# Editing a minibinder against a 2OG-Fe(II) oxygenase

The target is a 2OG-Fe(II) oxygenase from Gammaproteobacteria.

Target sequence: MSVRPLIDQVSSEPIVDQIARDLQRQGYSIQPNAITGTLAESLWSEVSQLSDDWFHQAGIGRARDYQLNRFNRTDSVCWIDGTTEPCQHWLQYTEMLRASLNQRCFLGLFSYESHYARYLPGQYYKRHLDAFQGEANRVVSTVLYLNPGWQPDDGGELVIYESATDTVGIRVTPAFGTLVCFMSEAFPHEVLKAKRTRYSIAGWYRLNQSSTDRVDPPR

Starting binder sequence: SVEELAYRHFKDMEGKFRAALRAFEEALERYKENPTPESEKELKEKFGNLSMYAWIFNKSLKDYLKVS

Predicted complex (target, then binder):
Amino acid sequence: MSVRPLIDQVSSEPIVDQIARDLQRQGYSIQPNAITGTLAESLWSEVSQLSDDWFHQAGIGRARDYQLNRFNRTDSVCWIDGTTEPCQHWLQYTEMLRASLNQRCFLGLFSYESHYARYLPGQYYKRHLDAFQGEANRVVSTVLYLNPGWQPDDGGELVIYESATDTVGIRVTPAFGTLVCFMSEAFPHEVLKAKRTRYSIAGWYRLNQSSTDRVDPPR
Amino acid sequence: SVEELAYRHFKDMEGKFRAALRAFEEALERYKENPTPESEKELKEKFGNLSMYAWIFNKSLKDYLKVS
Repeated sequence: MSVRPLIDQVSSEPIVDQIARDLQRQGYSIQPNAITGTLAESLWSEVSQLSDDWFHQAGIGRARDYQLNRFNRTDSVCWIDGTTEPCQHWLQYTEMLRASLNQRCFLGLFSYESHYARYLPGQYYKRHLDAFQGEANRVVSTVLYLNPGWQPDDGGELVIYESATDTVGIRVTPAFGTLVCFMSEAFPHEVLKAKRTRYSIAGWYRLNQSSTDRVDPPR
Repeated sequence: SVEELAYRHFKDMEGKFRAALRAFEEALERYKENPTPESEKELKEKFGNLSMYAWIFNKSLKDYLKVS
């Protein structure tokens, strides 16, 4: 089956404008219903049908000792490499977003990496700052939520903190089709416990570090 | 302490800002020596990165001053 055309991505143009404005104004953007229709449904169908063999405990492949010293995470992940049609459409969307953010915000976003994340009931991710996890050049974090029928009482909120001293935060329900973007080096955040299995795609836009002496660190 | 963590973050972002400034300056020199579509693209990208780190650097200072 051929990759579907960009028609769904064209319908998201006003949301891309808002994401760019929000990033410039406040450094984060929360867009309910950003990705809906066949893309969101096919991503959810794929991730909800993956067997446990495809999921690996988060933190295994990179900087685990650094993360274990400050924060705990209990989710499992499945890296997205574009081998399936839903993932190819997702990667097309994230490439369009990369180009649009670069154009509108004059950013130098170079590449994107993402994985499915699965939180079983009661699993969580303690407060952390993505850029301190030894992941050089991750500058814009993204999360797409894939949870049809999610109710506020199910929990599992993302909490975005405005600073190191913020104890209140902004709570985001992980509702189906919600896209969150934020500057990775500016916003501590956490994932609260949920009563139900919670799916998402977490991803990061990266800068090119070719002008430094440092080799880009492995993932 | 919260103050120590905020100061350390501010200093980390200062370093990122300085690195982005150096990268921009190098890209500008390359463009001036050889203005091509490729060197112009690099220049625009380095300026955008610098603008982003200037924003984060500014925020990190404000965050530190609130707790110092």

Every structure and binding outcome here is computed, and none has been measured.

## Ile56 to Glu

What do you predict for complex formation when the binder's Ile56, in helix 2, becomes Glu? It is predicted to be disfavoured, so the starting design remains the baseline.

Ile56 rests against the target's Met183, a natural pairing of nonpolar side chains. Glu still reaches Met183 but also brings its negative charge up to the target's Glu185, probably an uncomfortable neighbour. The binder's Tyr53 loses its hydrogen bond and packing with Glu185, and its Glu45 leaves the target's Gly108.

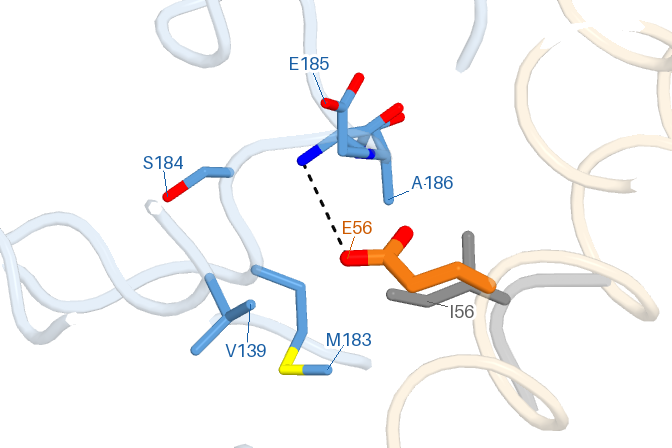
Ile56 to Glu beside the target's Met183 and Glu185, with the old side chain gray, the new one orange and target residues blue. Dashes in these pictures mark polar contacts in a single prediction; only those that persist from model to model count as bonds in the text.

## Glu45 to Ile

Would Glu45 to Ile, also in the binder's helix 2, be worth keeping? Not especially: predicted binding barely changes, and the baseline stands.

Glu45 lies against the target's loop residue Gly108, which Ile only grazes. In this pose, neither that contact nor the negative charge seems to contribute much.

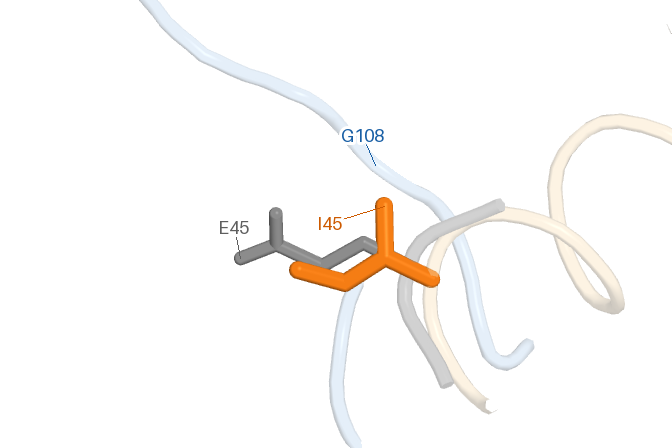
Glu45 to Ile near the target's Gly108.

## Ile56 to Gln

How would you describe the impact on binding of Ile56 to Gln in the binder? Negative, the prediction says, and Ile stays.

Where Ile sits against the target's Met183, Gln merely brushes Met183, Glu185 and Ala186. The binder's Tyr53 again stops packing on Glu185, although its Phe47 finds the target's Phe106. Gln is uncharged, so repulsion cannot explain both substitutions at position 56. The likelier lesson is that this spot prefers a nonpolar side chain.

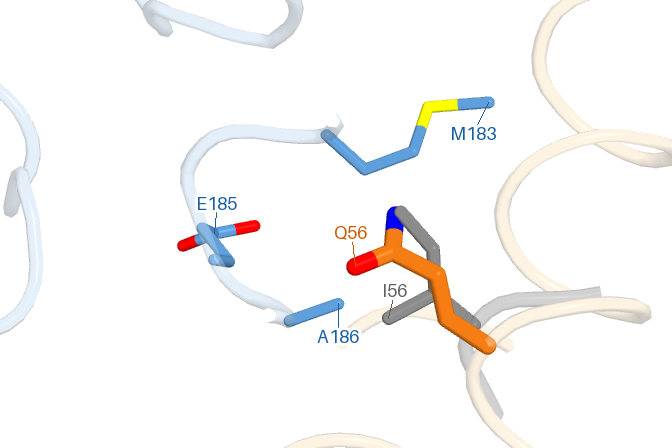
Ile56 to Gln by the target's Met183, Glu185 and Ala186.

## Lys44 to Glu

Does Lys44 to Glu, in helix 2, make the binder less sticky toward the target? No, it is predicted to become stickier, and this design becomes the baseline.

Lys44 hardly reaches the target's Phe106, and Glu has no stable partner, but the binder shifts its pose. Its Leu5 now meets the target's Ala164, and its Glu45 trades contact with Gly108 for a hydrogen bond to the target's Asn208. Meanwhile, the binder's Gly48 and Asn49 give up hydrogen bonds to the backbone of the target's Phe106 and Gly108, respectively. The benefit may come from this repositioning, since Glu44's own contacts do not explain it.

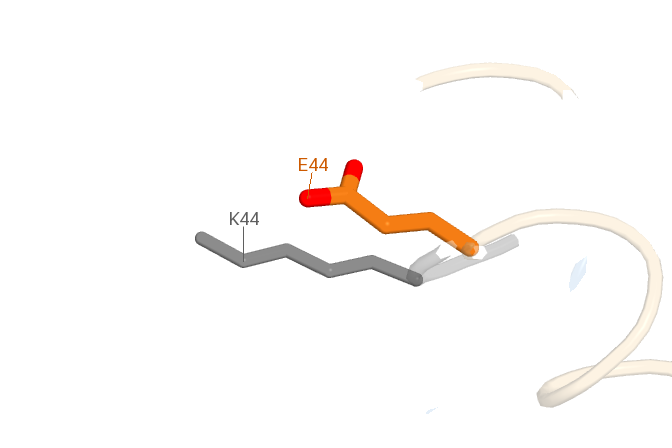
Lys44 to Glu, with no target residue near enough to draw.

## Trp55 to Tyr

Will the target be bound less tightly after Trp55 to Tyr in the binder's helix 2? Yes, far less tightly in the prediction, so Trp stays.

Trp55 spreads across the target's Gln26, Gly27, Met183 and Phe187 and hydrogen bonds to the backbone of Gln24. Tyr manages only a hydrogen bond to the Gln26 backbone. The binder regains its earlier contacts with the target's Phe106 and Gly108 while losing the bond to Asn208, and this does not compensate. Tryptophan's broad double ring apparently covers a surface that a smaller aromatic cannot.

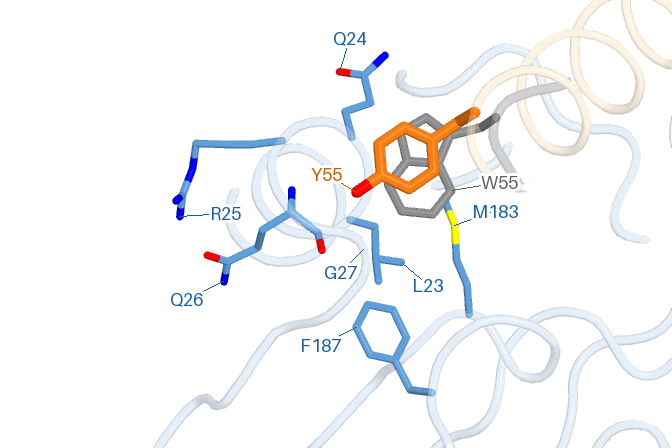
Trp55 to Tyr among the target's Gln24, Gln26, Gly27, Met183 and Phe187.

## Lys46 to Arg

Is the effect on affinity of Lys46 to Arg, in the binder's helix 2, positive, negative or null? It is predicted to be essentially null, and the baseline is unchanged.

Lys46 skims the target's Ser210 and Ser211, while Arg skims Asn208. Exchanging long, positive side chains at the fringe of the interface seems to matter little.

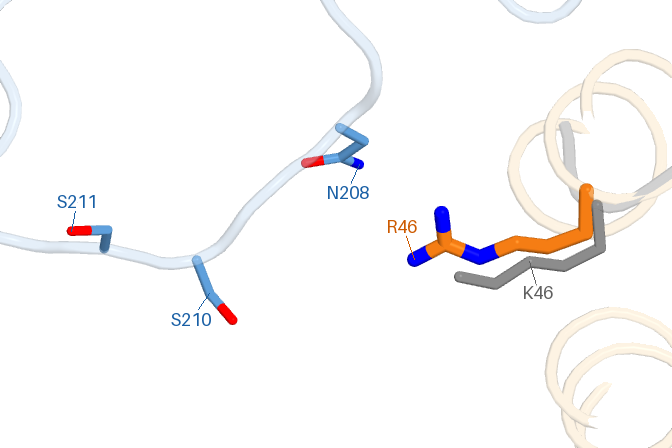
Lys46 to Arg near the target's Asn208, Ser210 and Ser211.

## Glu45 to Lys

What should happen to complex formation when the binder's Glu45 becomes Lys? It is predicted to be disfavoured, so Glu is retained.

The hydrogen bond to the target's Asn208 disappears, and Lys makes only glancing contact with Gly108. Elsewhere, the binder's Lys59 bonds to the backbone of the target's Ala186, and its Val67 meets the target's Thr165, without making up the difference. Ile was tolerated here, but before the Asn208 bond had formed. The cost may therefore reflect that bond, the added positive charge, or both.

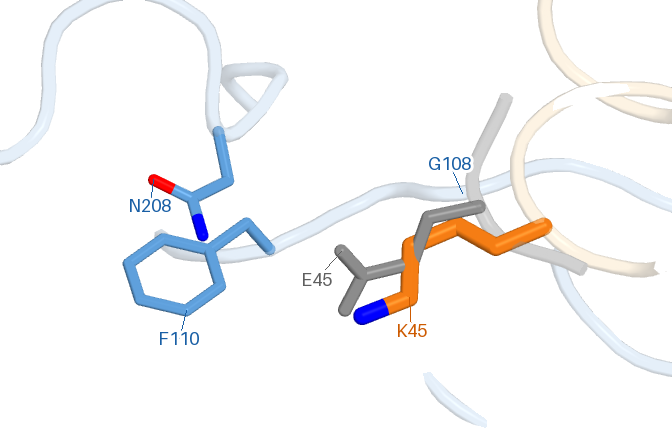
Glu45 to Lys near the target's Gly108, Phe110 and Asn208.

## Leu5 to Asp

If Leu5 to Asp were adopted in the binder's helix 1, would it be worth keeping? No, predicted binding declines, and the edit is dropped.

Leu5 leans on the target's loop residues Ala164 and Thr165. Asp, shorter and charged, holds no lasting contact, and the bond from the binder's Glu45 to the target's Asn208 also goes. A small nonpolar contact seems to have been helping to seat the binder.

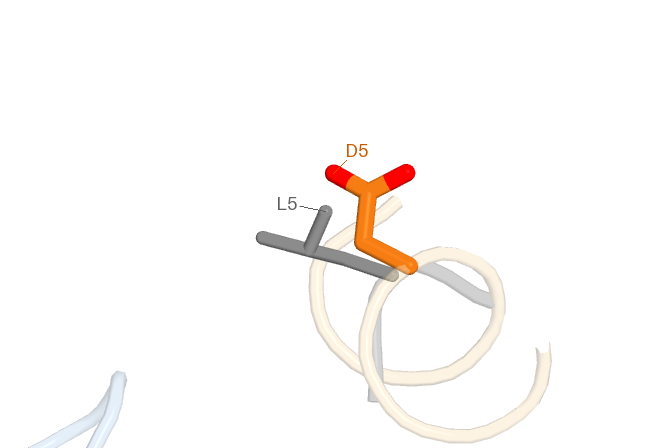
Leu5 to Asp, with the old binder laid onto the new pose and no target residue near enough to draw.

## Leu5 to Ala

How would you judge the impact on binding of Leu5 to Ala in the binder? Negative, according to the prediction, so Leu remains.

Ala also loses touch with the target's Ala164 and Thr165. The binder's Asn49 recovers its bond to the backbone of the target's Gly108, while its Glu45 lets go of Asn208. Since Ala brings no charge, the result suggests that position 5 needs enough length to reach the loop.

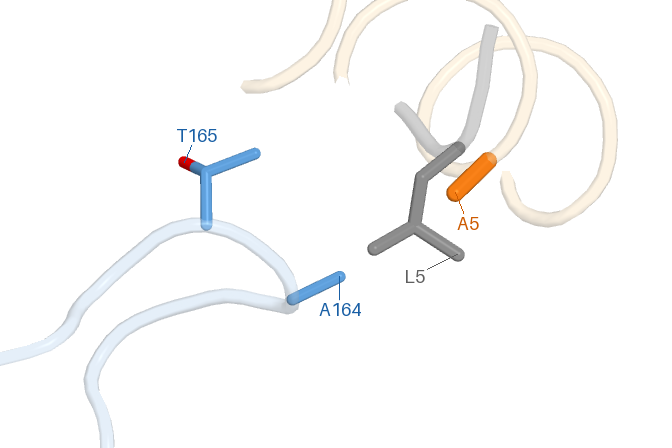
Leu5 to Ala opposite the target's Ala164 and Thr165.

## Lys46 to Pro

With Lys46 to Pro, does the binder become less sticky? Yes, it is predicted to be less sticky, and the baseline holds.

Lys46's faint contact with the target's Ser210 and Ser211 vanishes, and the binder's Leu5 slips off the target's Ala164. Arg gave up those serines at no apparent cost, so the backbone is the likelier cause. Proline lacks the amide hydrogen needed within a helix and may distort helix 2.

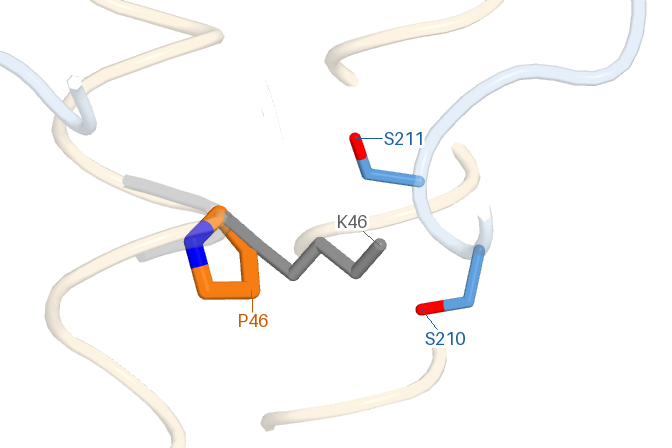
Lys46 to Pro near the target's Ser210 and Ser211.

## Leu5 to Lys

Will the target be held less tightly after the binder's Leu5 becomes Lys? Yes, less tightly by prediction, and Leu again stays.

Lys is long, yet it fails to settle on the target's Ala164 and Thr165, although the binder's Val67 picks up Thr165. Taken together, Asp, Ala and Lys suggest that this pose needs both reach and nonpolar character at position 5.

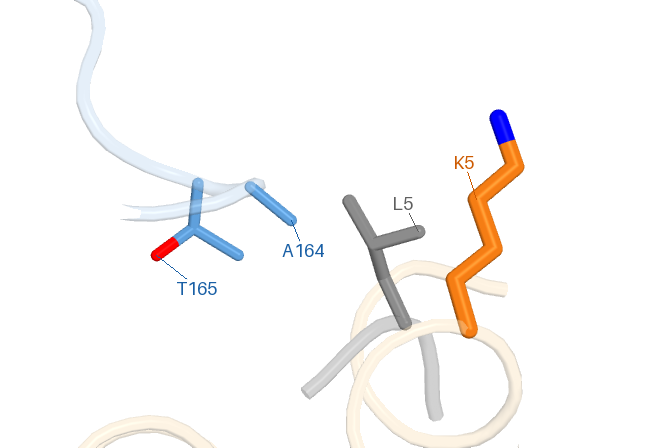
Leu5 to Lys opposite the target's Ala164 and Thr165.

## Lys59 to Pro

Is the effect on affinity of Lys59 to Pro, in the binder's helix 2, positive, negative or null? It is predicted to be strongly negative, so Lys is kept.

Lys59 hydrogen bonds to the backbone of the target's Glu162 and lies against Phe187. With Pro, the complex has no reliable predicted arrangement, so new contacts cannot be described. Proline removes the side chain's reach and probably disrupts the helix near the binder's Trp55 and Ile56, and this trial cannot separate those effects.

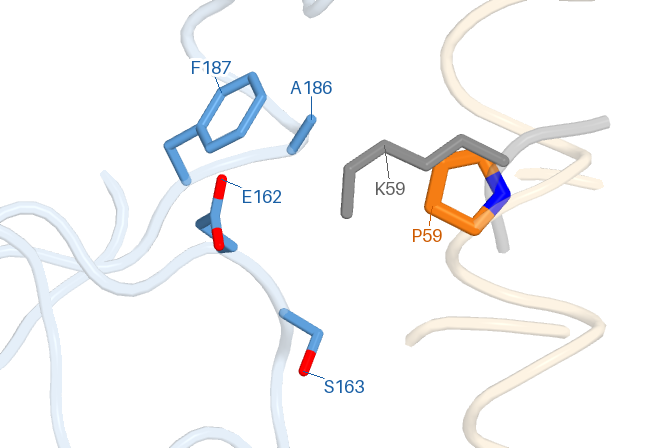
Lys59 to Pro by the target's Glu162, Ser163, Ala186 and Phe187.

## Asp12 to Tyr

What do you expect for complex formation when Asp12, in the binder's helix 1, becomes Tyr? It is predicted to be favoured, and this design is the new baseline.

Asp12 has no consistent contact. Tyr reaches the target's Ala131, Phe132 and the stretch from Val215 to Pro218, and hydrogen bonds to Glu185. An aromatic ring suits this largely nonpolar patch, and its hydroxyl can serve a nearby carboxylate.

The pose shifts too. The binder's His9 gains the target's Leu129 and Ala186, and its Glu45 returns from Asn208 to Gly108. Its Leu5 leaves Ala164, and its Trp55 loses the bond to Gln24. Tyrosine's new contacts appear to outweigh these losses.

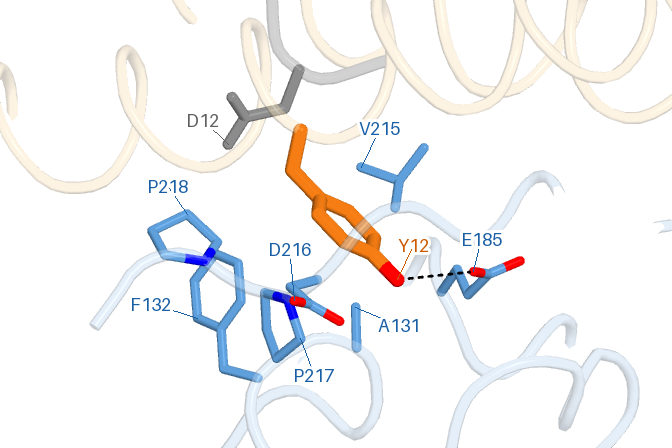
Asp12 to Tyr among the target's Ala131, Phe132, Glu185 and Val215 to Pro218.

## His9 to Asp

Would His9 to Asp, in the binder's helix 1, be worth adopting? No, binding is expected to decline, and His stays.

His9 nestles against the target's Leu129 and Ala186 and hydrogen bonds to the Glu185 backbone, whereas Asp touches only Ala164. The binder's Tyr12 also loses Ala131 and its bond to Glu185. The binder's Leu5 regains Ala164 and Thr165, and its Glu45 swaps Gly108 for Asn208, but that is not enough. The histidine ring probably helps position Tyr12, and a negative charge may be unwelcome near Glu185.

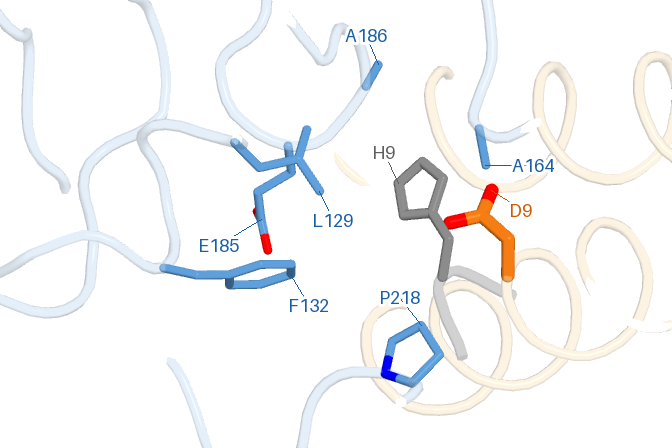
His9 to Asp near the target's Leu129, Ala164, Glu185 and Ala186.

## Asn49 to Gln

How would you describe the impact on binding of Asn49 to Gln in the binder's helix 2? Positive, the prediction says, and the edit joins the baseline.

Asn49 hydrogen bonds to the backbone of the target's Gly108 and rests on Leu207. Gln keeps Leu207, moves the hydrogen bond to the Leu107 backbone and packs on Leu107 as well. The binder's Tyr12 also settles against the target's Glu185. The extra methylene plausibly lets the side chain lie along the leucines while its amide still finds a partner.

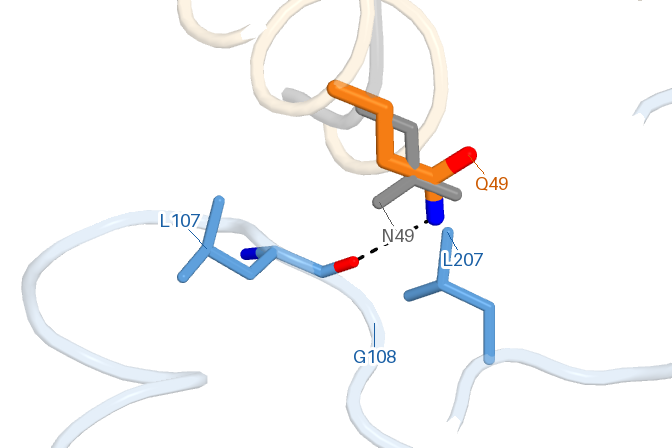
Asn49 to Gln beside the target's Leu107, Gly108 and Leu207.

## What this target wants from a binder

The best design carries Lys44 to Glu, Asp12 to Tyr and Asn49 to Gln. It is predicted to bind far better than the starting design, with a confidently modelled interface.

Final binder sequence: SVEELAYRHFKYMEGKFRAALRAFEEALERYKENPTPESEKELEEKFGQLSMYAWIFNKSLKDYLKVS

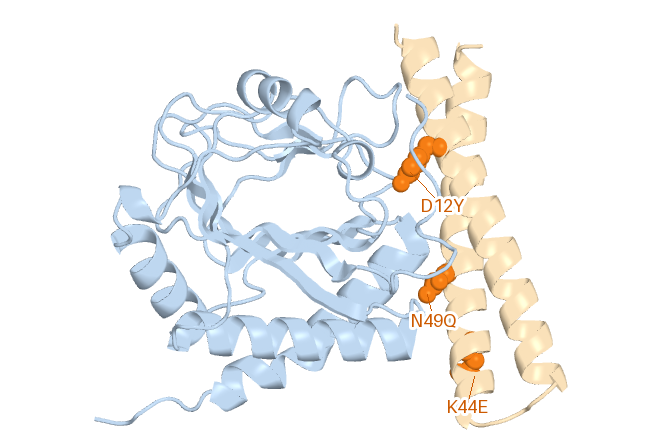
The final complex, with the target pale blue, the binder pale orange and side chains that differ from the start shown as orange spheres.

On the binder's helix 2, the predictions favor a broad aromatic, Trp55, over the target's Gln26 and Gly27, and a nonpolar side chain at 56, near Met183 and Ala186. They favor the longer amide of Gln49 against the target's Leu107 and Leu207, and an intact helix at Lys59, which in the final model forms a salt bridge with the target's Glu162. Glu is preferred to Lys at 44 and 45, though the reason at 44 appears indirect.

On helix 1, they favor His9 and Tyr12, whose rings cover the target's Leu129, Ala131, Phe132 and Pro217 and which both hydrogen bond to Glu185. Leu is preferred at 5, although it was tested only before Tyr12 shifted the pose. The binder's Lys16 and Tyr53 also engage Glu185, its Met52 lies on Leu107, Val139 and Met183, and its Asp63 bonds to the loop from Ser163 to Thr165, but no trial tests these positions.

The predictions disfavor acidic side chains at binder positions 9 and 56 near the target's Glu185, a smaller ring at 55, polar residues at 56, short or charged residues at 5, and proline within helix 2.